Side-chain changes in an antibody Fv designed against a Gemmatimonadota nucleotidyltransferase

The target is a nucleotidyltransferase from Gemmatimonadota, possibly a single domain of it.

Target sequence: MRPPPRGHRPRLKPLGQPRAVVVRTDEHGEPVHVRIPGKPARRVAVVRERWRIDDEWWRQAISREYRSVVLDDGTVITLYHDLADGGWYVQRG

Starting Fv, numbered sequentially along each chain: VH: EVQLVESGGGLVQPGGSLRLSCEASEITISKRGMNWVRQAPGKGLEWVSIILANGQTFYADSVKGRFTISRDNSKNTMYLQMNSLRAEDTAVYYCARESPDLYFDFWGQGTLVTVSS VL: QSVLTQPPSVSAAPGQKVTISCSGSSSNIGDNDVSWYQQLPGTAPKLLIYDNNKRPSGIPDRFSGSKSGTSATLGITGLQTGDEADYYCGTAHEFEPGIVFGGGTKLTVL

Folding the sequences together gives this model.
Amino acid sequence: MRPPPRGHRPRLKPLGQPRAVVVRTDEHGEPVHVRIPGKPARRVAVVRERWRIDDEWWRQAISREYRSVVLDDGTVITLYHDLADGGWYVQRG
Amino acid sequence: EVQLVESGGGLVQPGGSLRLSCEASEITISKRGMNWVRQAPGKGLEWVSIILANGQTFYADSVKGRFTISRDNSKNTMYLQMNSLRAEDTAVYYCARESPDLYFDFWGQGTLVTVSS
Amino acid sequence: QSVLTQPPSVSAAPGQKVTISCSGSSSNIGDNDVSWYQQLPGTAPKLLIYDNNKRPSGIPDRFSGSKSGTSATLGITGLQTGDEADYYCGTAHEFEPGIVFGGGTKLTVL
């Protein structure tokens, strides 16, 4: 029996911490346009890969749908849709 | 037939409040960006606010802190709560559905808001 | 002042052709697609052109759009008196989530 994790633990050095982004989706929920804060809106040219992570951290579900996408300026980013809060995030390196 | 119907406009004094509604039929507002766009008498179109499919909201600088966009998905209805109204807020207010390709594909008929002493 | 510049008015006779320009910058029209809206007198705007040059169902092919560099153009051929309206271009805002509009062009059919 594993002990439950203690409360929330803030990150001290959040390297690779996700950034919230603005995503417009089609009627099937697939990303069409992405705006990273402070940057112009870019159209999604290609969705390269999709994967999903479902996990449980001390009875709190983690459910994320990831997509590796190529934007219309050639930039490749990893997006995920957090199914718990409905937000879209870009994952850093 | 797709319809967006605005209501709640009227005459209000400066500093007052109004709540606008936009009821949709034959489309589901929670699947697209839903917007308010206004037009002062004799003037052009001005974007006001958006609520995205995921519930994020954004506002034009001219209305930040005074206006709040929201929706009730069970009623297929979007709202605009307008507080601290000013004379320059006088306009016809349209609701508009956004394509994910960043254009407005459906518009309502508009509701007039007049802010005057 | 609008970041997208349109002529305030244009006019032409029935049957003629008119063009309406929309000038912006590399960060708005240059990087983004342009849409056009028709607003008949006393009515709500309606989508006329999307993705620079595409027509939604029900819009006749005498309406056309194009984009070159930082400018877009709406073309209307075979003008009819029912085309008398205000016309607006729109595109994604350079740095914020909203759509920006041109100042509008009043078309008069004489």
């Amino acid at each position: 029996m594993r002990p439950p994790p203690r409360g929330h633990r803030p990150r001290l050095k959040p390297l690779g911490q996700p950034r919230a982004v603005v995503v417009r989706t089609d009627e099937h929920g697939e990303p069409v346009h992405v705006r990273i804060p402070g940057k112009p809106a870019r159209r999604v040219a290609v969705v390269r890969e999709r994967w999903r992570i479902d996990d449980e951290w001390w009875r709190q579900a983690i459910s994320r749908e990831y997509r590796s996408v190529v934007l219309d300026d050639g930039t490749v980013i990893t997006l995920y849709h957090d199914l718990a809060d409905g937000g879209w995030y870009v994952q850093r390196g | 037939e797709v319809q967006l119907v605005e209501s709640g406009g009227g005459l209000v004094q400066p500093g007052g409040s109004l709540r606008l509604s936009c009821e949709a039929s034959e489309i589901t507002i929670s699947k697209r960006g839903m917007n308010w766009v206004r037009q002062a008498p004799g003037k052009g179109l001005e974007w006001v606010s958006i609520i995205l499919a995921n519930g994020q909201t954004f506002y034009a600088d001219s209305v930040k802190g005074r206006f709040t966009i929201s929706r009730d998905n069970s009623k297929n209805t979007m709202y605009l709560q307008m507080n601290s109204l000013r004379a320059e807020d006088t306009a016809v207010y349209y609701c508009a559905r956004e394509s994910p390709d960043l254009y407005f594909d459906f518009w309502g008929q508009g509701t007039l808001v007049t802010v005057s002493s | 002042q609008s970041v997208l510049t349109q002529p305030p008015s244009v006019s032409a006779a029935p049957g003629q052709k008119v063009t309406i320009s929309c000038s912006g910058s590399s960060s708005n029209i240059g990087d983004n697609d342009v849409s056009w809206y028709q607003q008949l007198p006393g009515t709500a705007p309606k989508l006329l052109i999307y993705d620079n040059n595409k027509r939604p169902s029900g819009i006749p092919d005498r309406f056309s759009g194009s984009k070159s560099g930082t400018s877009a153009t709406l073309g209307i051929t075979g003008l009819q008196t029912g085309d008398e309206a205000d016309y607006y271009c729109g595109t994604a805002h350079e740095f914020e989530p909203g759509i920006v509009f041109g100042g509008g062009t009043k078309l008069t059919v004489l």

All structures and outcomes here are computed predictions, assessed at the binding interface, and none is measured.

The first variant is light-chain P97D, in CDR-L3, where the proline's backbone hydrogen-bonds to target R24. This form is predicted to grip the target more tightly and becomes the running best. The aspartate keeps that bond and adds a salt bridge to target R35, a charge pairing that probably explains the gain. Nearby, light-chain E94 gains packing on target P40, while light-chain H93 loses its backbone bond to R35.

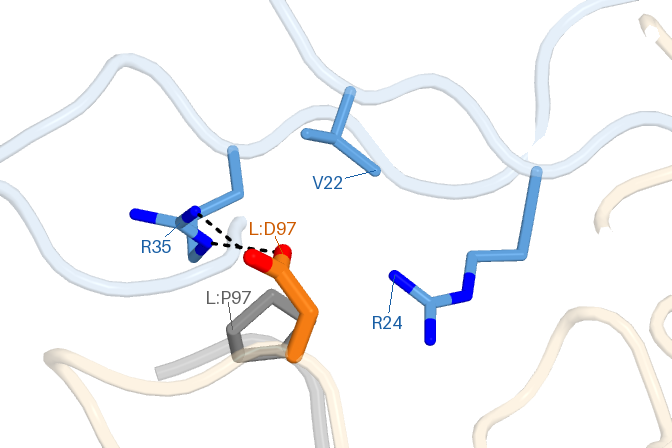
Light-chain P97D beside target V22, R24 and R35, with the old side chain gray, the new one orange and target residues blue. These views use one predicted model apiece and draw its polar contacts as dashes; the text counts only contacts that most of the models share.

Heavy-chain L52I changes a CDR-H2 leucine that packs on target R24. The mutant looks like a large step backward in the predictions, with no reliable binding pose. Isoleucine is the same size but branches closer to the backbone, so shape may matter here beyond hydrophobicity.

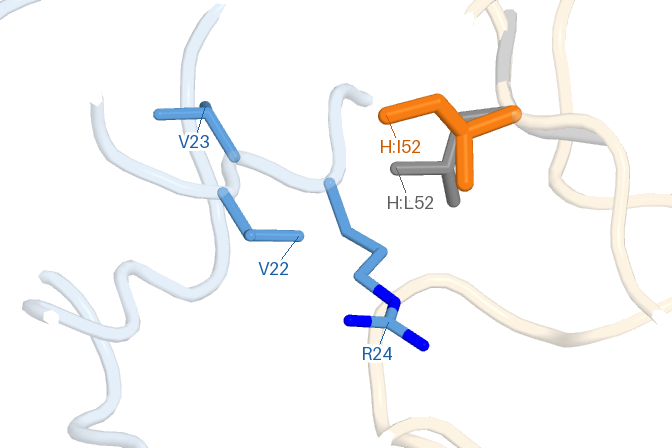
Heavy-chain L52I, overlaid on the earlier design's pose, near target V22, V23 and R24.

Heavy-chain L52W + E98W + P100Q changes three neighbours of target R24. L52 packs on it, E98 forms a salt bridge with it, and P100 lies against target R24, T25 and V32 while its backbone bonds to target H33. In the modelled complex, this variant binds far less favorably than the running best. No dependable pose emerges, plausibly because it crowds R24 and removes a countercharge.

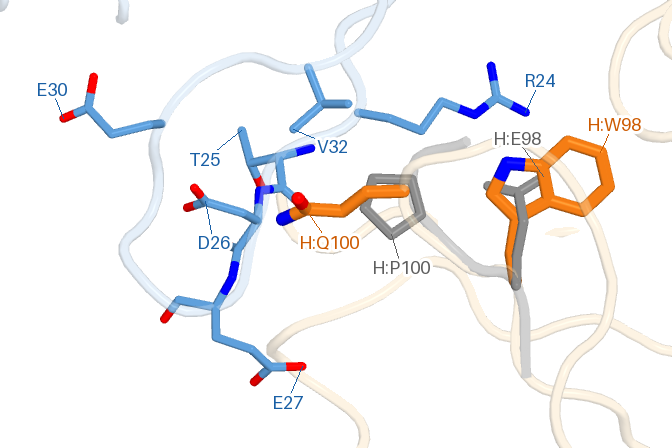
Heavy-chain P100Q + E98W, overlaid on the earlier pose, with target R24, T25, D26, E27, E30 and V32.

Heavy-chain A53I enlarges a CDR-H2 alanine that grazes target T25. This form is predicted to grip far less tightly and cannot be placed with confidence. There may be too little room here for a branched side chain.

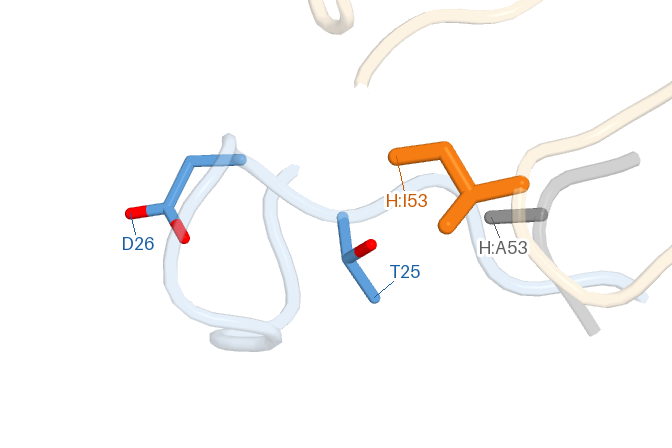
Heavy-chain A53I beside target T25 and D26.

The next variant is heavy-chain I50A + light-chain D33N + D51S + F95N. I50 brushes target R24, both aspartates form salt bridges with target R43, and F95 packs on target G38. The predictions show a large setback. N33 retains a hydrogen bond to R43, but the other three new residues make no lasting target contact. Lost charge pairing and lost packing could both contribute.

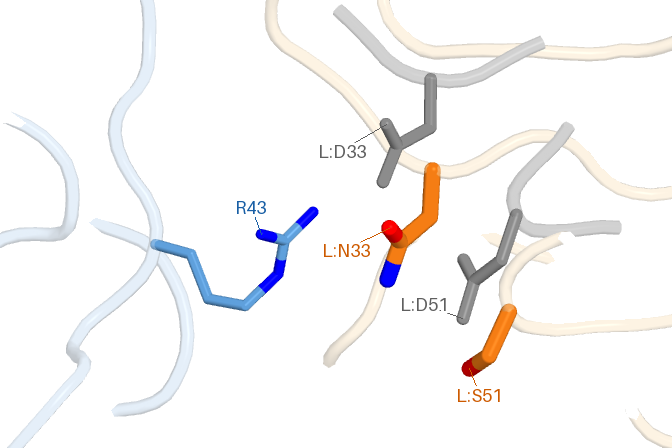
Light-chain D33N + D51S near target R43.

In heavy-chain D101Y + light-chain D31L + D33L + E94D, D101 and D33 start out paired with target R43, while D31 and E94 rest on target P40. The modelled variant binds less favorably than the running best. Y101 packs on target V32 and R43, L33 on R43, and L31 and D94 on P40, while heavy-chain P100 loses its backbone bond to target H33. Nonpolar contact seems a poor substitute for the salt bridges to R43.

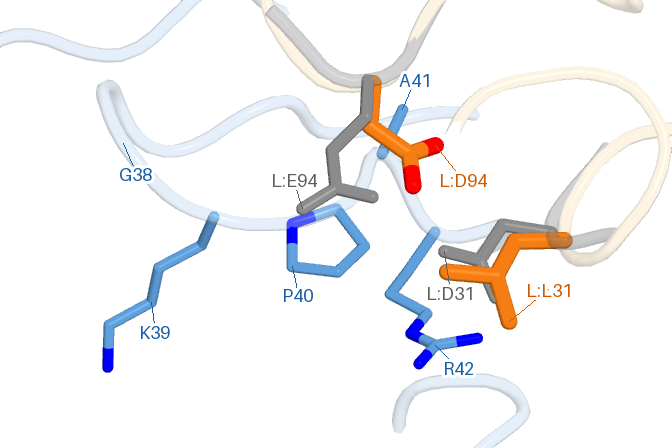
Light-chain E94D + D31L with target G38 through R42.

Heavy-chain I29L + N54S + light-chain E94S alters a residue with no stable target contact, an asparagine bonded to the backbone of target G86, and the glutamate on target P40. This form is predicted to grip about as tightly as the running best and is not kept. L29 stays out of contact and S54 only skims target G86 and W88, while S94 keeps its packing and adds a backbone-to-backbone hydrogen bond with target A41. One bond may offset the other.

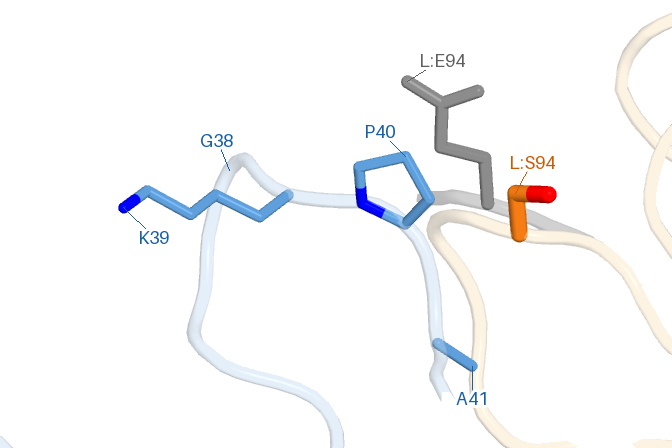
Light-chain E94S with target G38, K39, P40 and A41.

Heavy-chain A53W + N54Q + D101A + light-chain F95H changes residues that meet target T25, G86, R43 and G38, respectively. The mutant looks much worse computationally and has no reliable pose. Bulk at position 53 echoes A53I, although the removal of an acid from R43 or either other change may contribute.

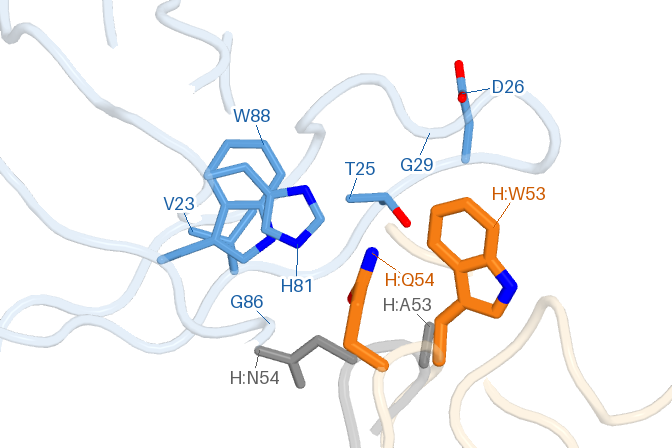
Heavy-chain N54Q + A53W among target V23, T25, D26, G29, H81, G86 and W88.

In heavy-chain R32H + light-chain E94Y + E96Y, the arginine forms a salt bridge with target E27, E94 packs on target P40, and E96 lightly touches target R35. The modelled variant binds about as favorably as the running best and is set aside. The new histidine packs on E27, Y94 covers target K39 and P40, and Y96 remains marginal. The three original charges appear dispensable, at least when exchanged together.

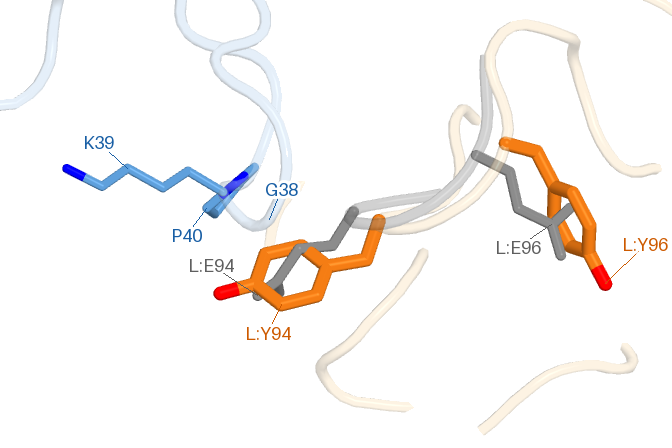
Light-chain E94Y + E96Y near target G38, K39 and P40.

Heavy-chain F58Y + light-chain D33E + D97R changes the phenylalanine on target V22 and the aspartates paired with target R43 and R35. This form is predicted to grip far less tightly, and its placement is uncertain. Repulsion between the new arginine and target R24 and R35 is a likely cause, though it is not tested alone.

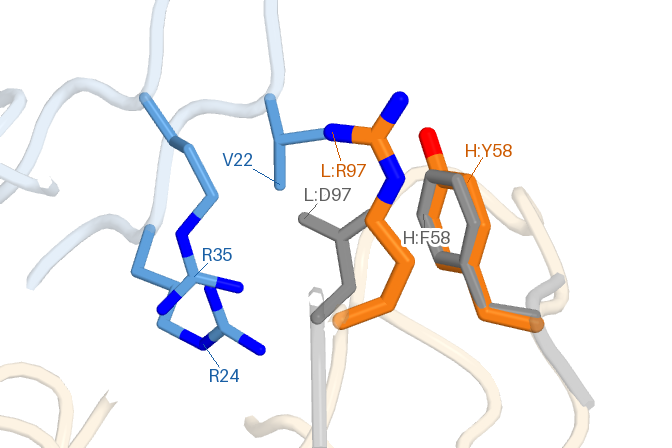
Light-chain D97R + heavy-chain F58Y with target V22, R24 and R35.

Heavy-chain R32K + P100W + L102P + light-chain D97Y replaces the partner of target E27, two CDR-H3 residues contacting target R24 and H33, and the acid paired with target R35. The computed result is a large step backward, without a trustworthy pose. Moving the proline and adding tryptophan may distort CDR-H3, and tyrosine cannot supply the lost negative charge.

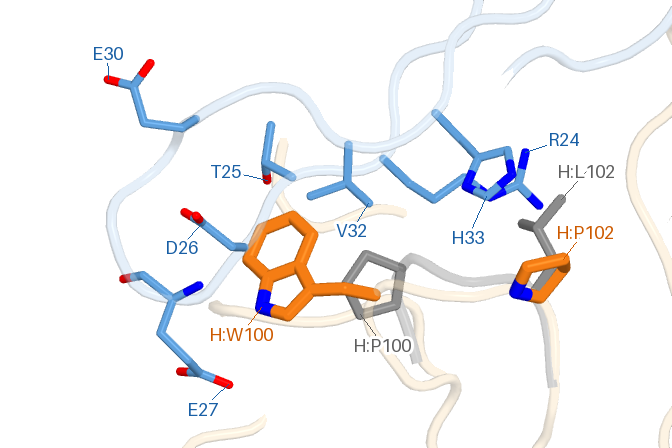
Heavy-chain P100W + L102P, overlaid on the earlier pose, with target R24 through E27, E30, V32 and H33.

Light-chain D31N neutralizes a CDR-L1 aspartate that packs on target P40. In the modelled complex, the variant binds about as favorably as the running best and is not adopted. Asparagine packs on P40 too, and light-chain D97 picks up contact with target V22 and a salt bridge to target R24. The charge at position 31 seems to matter little in this background.

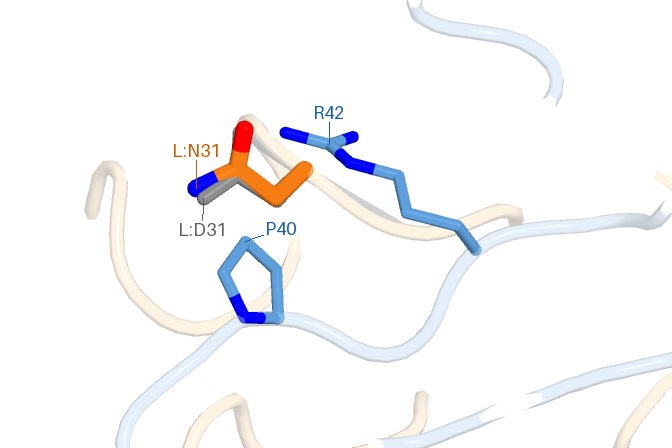
Light-chain D31N near target P40 and R42.

Heavy-chain I50L + P100A + D101R + light-chain E94F changes the isoleucine at the edge of target R24, the proline bonded to target H33, the acid on target R43 and the glutamate on target P40. This form is predicted to grip less tightly. L50 remains peripheral, A100 keeps the packing but loses the backbone bond, and F94 spreads over target G38 to P40. R101 puts a positive charge beside R43, which probably adds to the penalty.

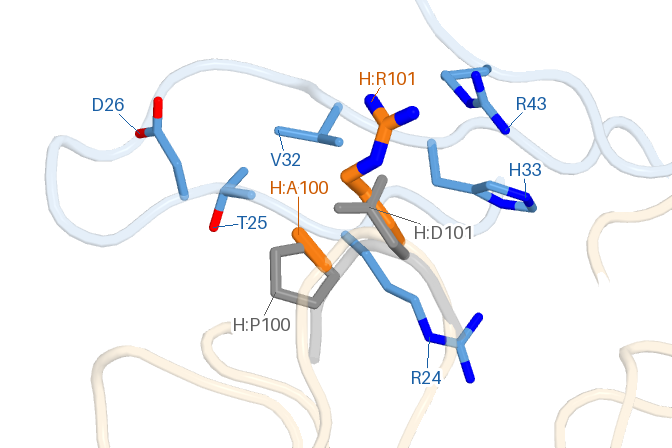
Heavy-chain P100A + D101R with target R24, T25, D26, V32, H33 and R43.

In heavy-chain L102Y + light-chain N32L + E94S, L102 packs on target R24 and H33, N32 grazes target A41, and E94 lies on target P40. The mutant looks like an improvement in the predictions, and all three changes enter the running best. Y102 keeps both contacts, L32 brushes target H33 and A41, and S94 again bonds to the A41 backbone. Heavy-chain D101 gains a hydrogen bond to H33 and light-chain F95 extends over target K39 and P40, although light-chain D51 loses its salt bridge to target R43. An aromatic ring may suit the flat arginine and histidine side chains, but no change is isolated.

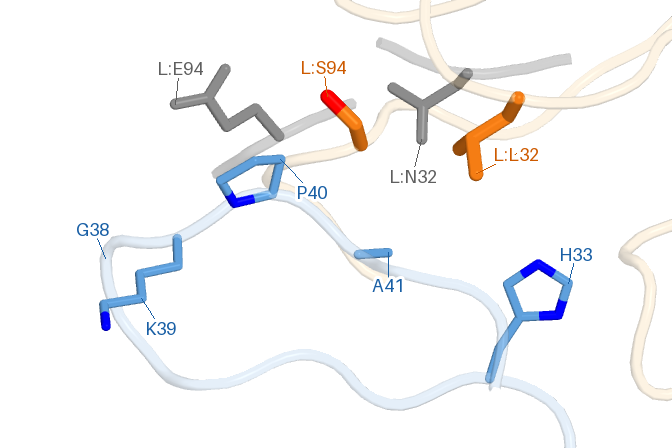
Light-chain E94S + N32L with target H33 and G38 through A41.

Heavy-chain K31R + L52A + light-chain D97N alters a lysine skimming target T25 to E27, the leucine on target R24, and the aspartate contacting target V22, R24 and R35. The modelled variant binds far less favorably than the running best and finds no convincing pose. Reduced packing on R24 and loss of the R35 salt bridge are both plausible causes.

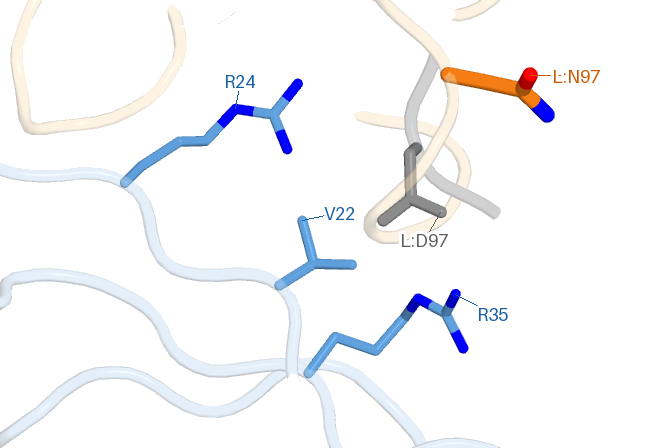
Light-chain D97N, overlaid on the earlier pose, with target V22, R24 and R35.

The next variant is heavy-chain I29L + R32M + N54S + light-chain P56A. I29 and P56 have no persistent target contact, R32 now only grazes target T25 and E27, and N54 bonds to target G86 and packs on target W88. This form is predicted to grip more tightly and becomes the running best with all four changes. M32 packs on target D26 and E27, S54 lightly touches target D85 to W88, and L29 and A56 stay out of contact. Methionine's packing may help, particularly as I29L and N54S belonged to an earlier neutral variant, but the credit cannot be assigned.

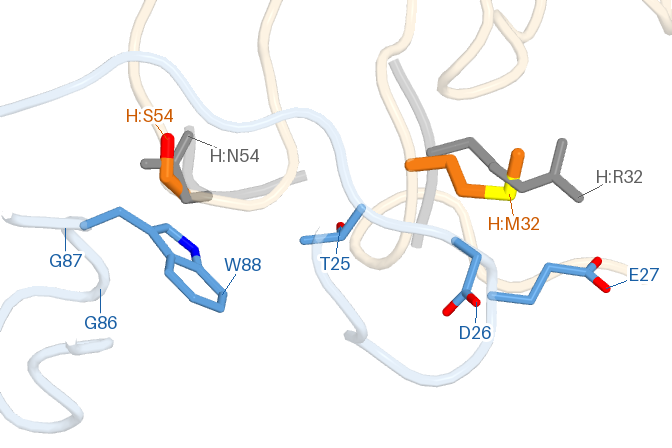
Heavy-chain N54S + R32M with target T25 through E27 and G86 through W88.

Heavy-chain S54L + light-chain L32I + F95W changes the serine near target D85 to W88, the leucine brushing target H33, and the phenylalanine on target G38 to P40. The mutant looks far worse computationally. L54 packs on target H81 and W88, I32 grazes target A41, and W95 covers the same residues as before. These contacts do not explain the drop.

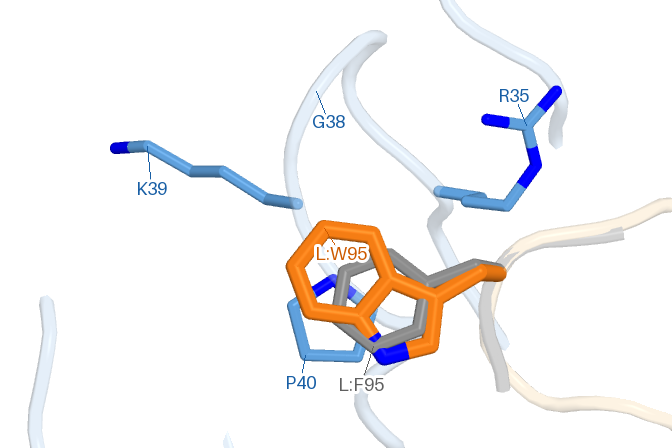
Light-chain F95W with target R35, G38, K39 and P40.

Heavy-chain S54N + light-chain A56P + S94L + D97P restores three starting residues and puts leucine at position 94. Beforehand, S54 skims the target around G86, A56 makes no stable contact, S94 meets target P40 and A41, and D97 pairs with target R35. The modelled variant binds far less favorably than the running best, with no reliable pose. Losing the R35 salt bridge probably contributes, though the starting design has a pose without it.

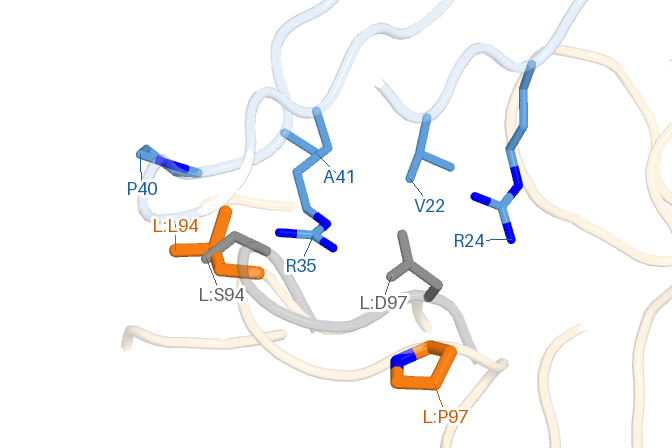
Light-chain S94L + D97P, overlaid on the earlier pose, with target V22, R24, R35, P40 and A41.

The best design overall carries heavy-chain I29L + R32M + N54S + L102Y and light-chain N32L + P56A + E94S + P97D. It is predicted to bind far better than the start, with a confidently modelled interface.

Final Fv: VH: EVQLVESGGGLVQPGGSLRLSCEASEITLSKMGMNWVRQAPGKGLEWVSIILASGQTFYADSVKGRFTISRDNSKNTMYLQMNSLRAEDTAVYYCARESPDYYFDFWGQGTLVTVSS VL: QSVLTQPPSVSAAPGQKVTISCSGSSSNIGDLDVSWYQQLPGTAPKLLIYDNNKRASGIPDRFSGSKSGTSATLGITGLQTGDEADYYCGTAHSFEDGIVFGGGTKLTVL

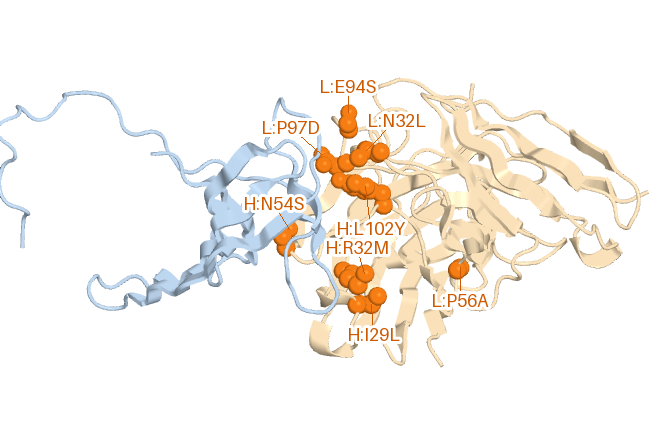
The whole final complex, with the target pale blue, the binder pale orange and side chains that differ from the start as orange spheres.

The predictions favor a binder that meets this target's arginines with acids: heavy-chain E98 for R24, light-chain D97 for R35 and heavy-chain D101 for R43. D97 has the most direct support, as the only gain from a single change. Light-chain D31 pairs with target R42 in the final model, although asparagine is tolerated in an earlier background.

Around those charges, the models favor closely fitted packing. Heavy-chain L52, P100 and Y102 surround target R24, with P100 and Y102 also engaging target H33, and heavy-chain F58 covers target V22. Heavy-chain M32 rests on target D26 and E27, while heavy-chain R97 supplies a salt bridge to E27. Light-chain F95 lies along target G38 to P40, and a small serine at light-chain 94 accompanies a backbone bond to target A41.

The predictions disfavor isoleucine at heavy-chain 52 or 53, even as a lone change. On the weaker evidence of combined changes, they also argue against other replacements of heavy-chain L52 or P100, bulk at heavy-chain 53, stripping the acids around target R43, and placing positive or neutral side chains where an acid meets target R24 or R35.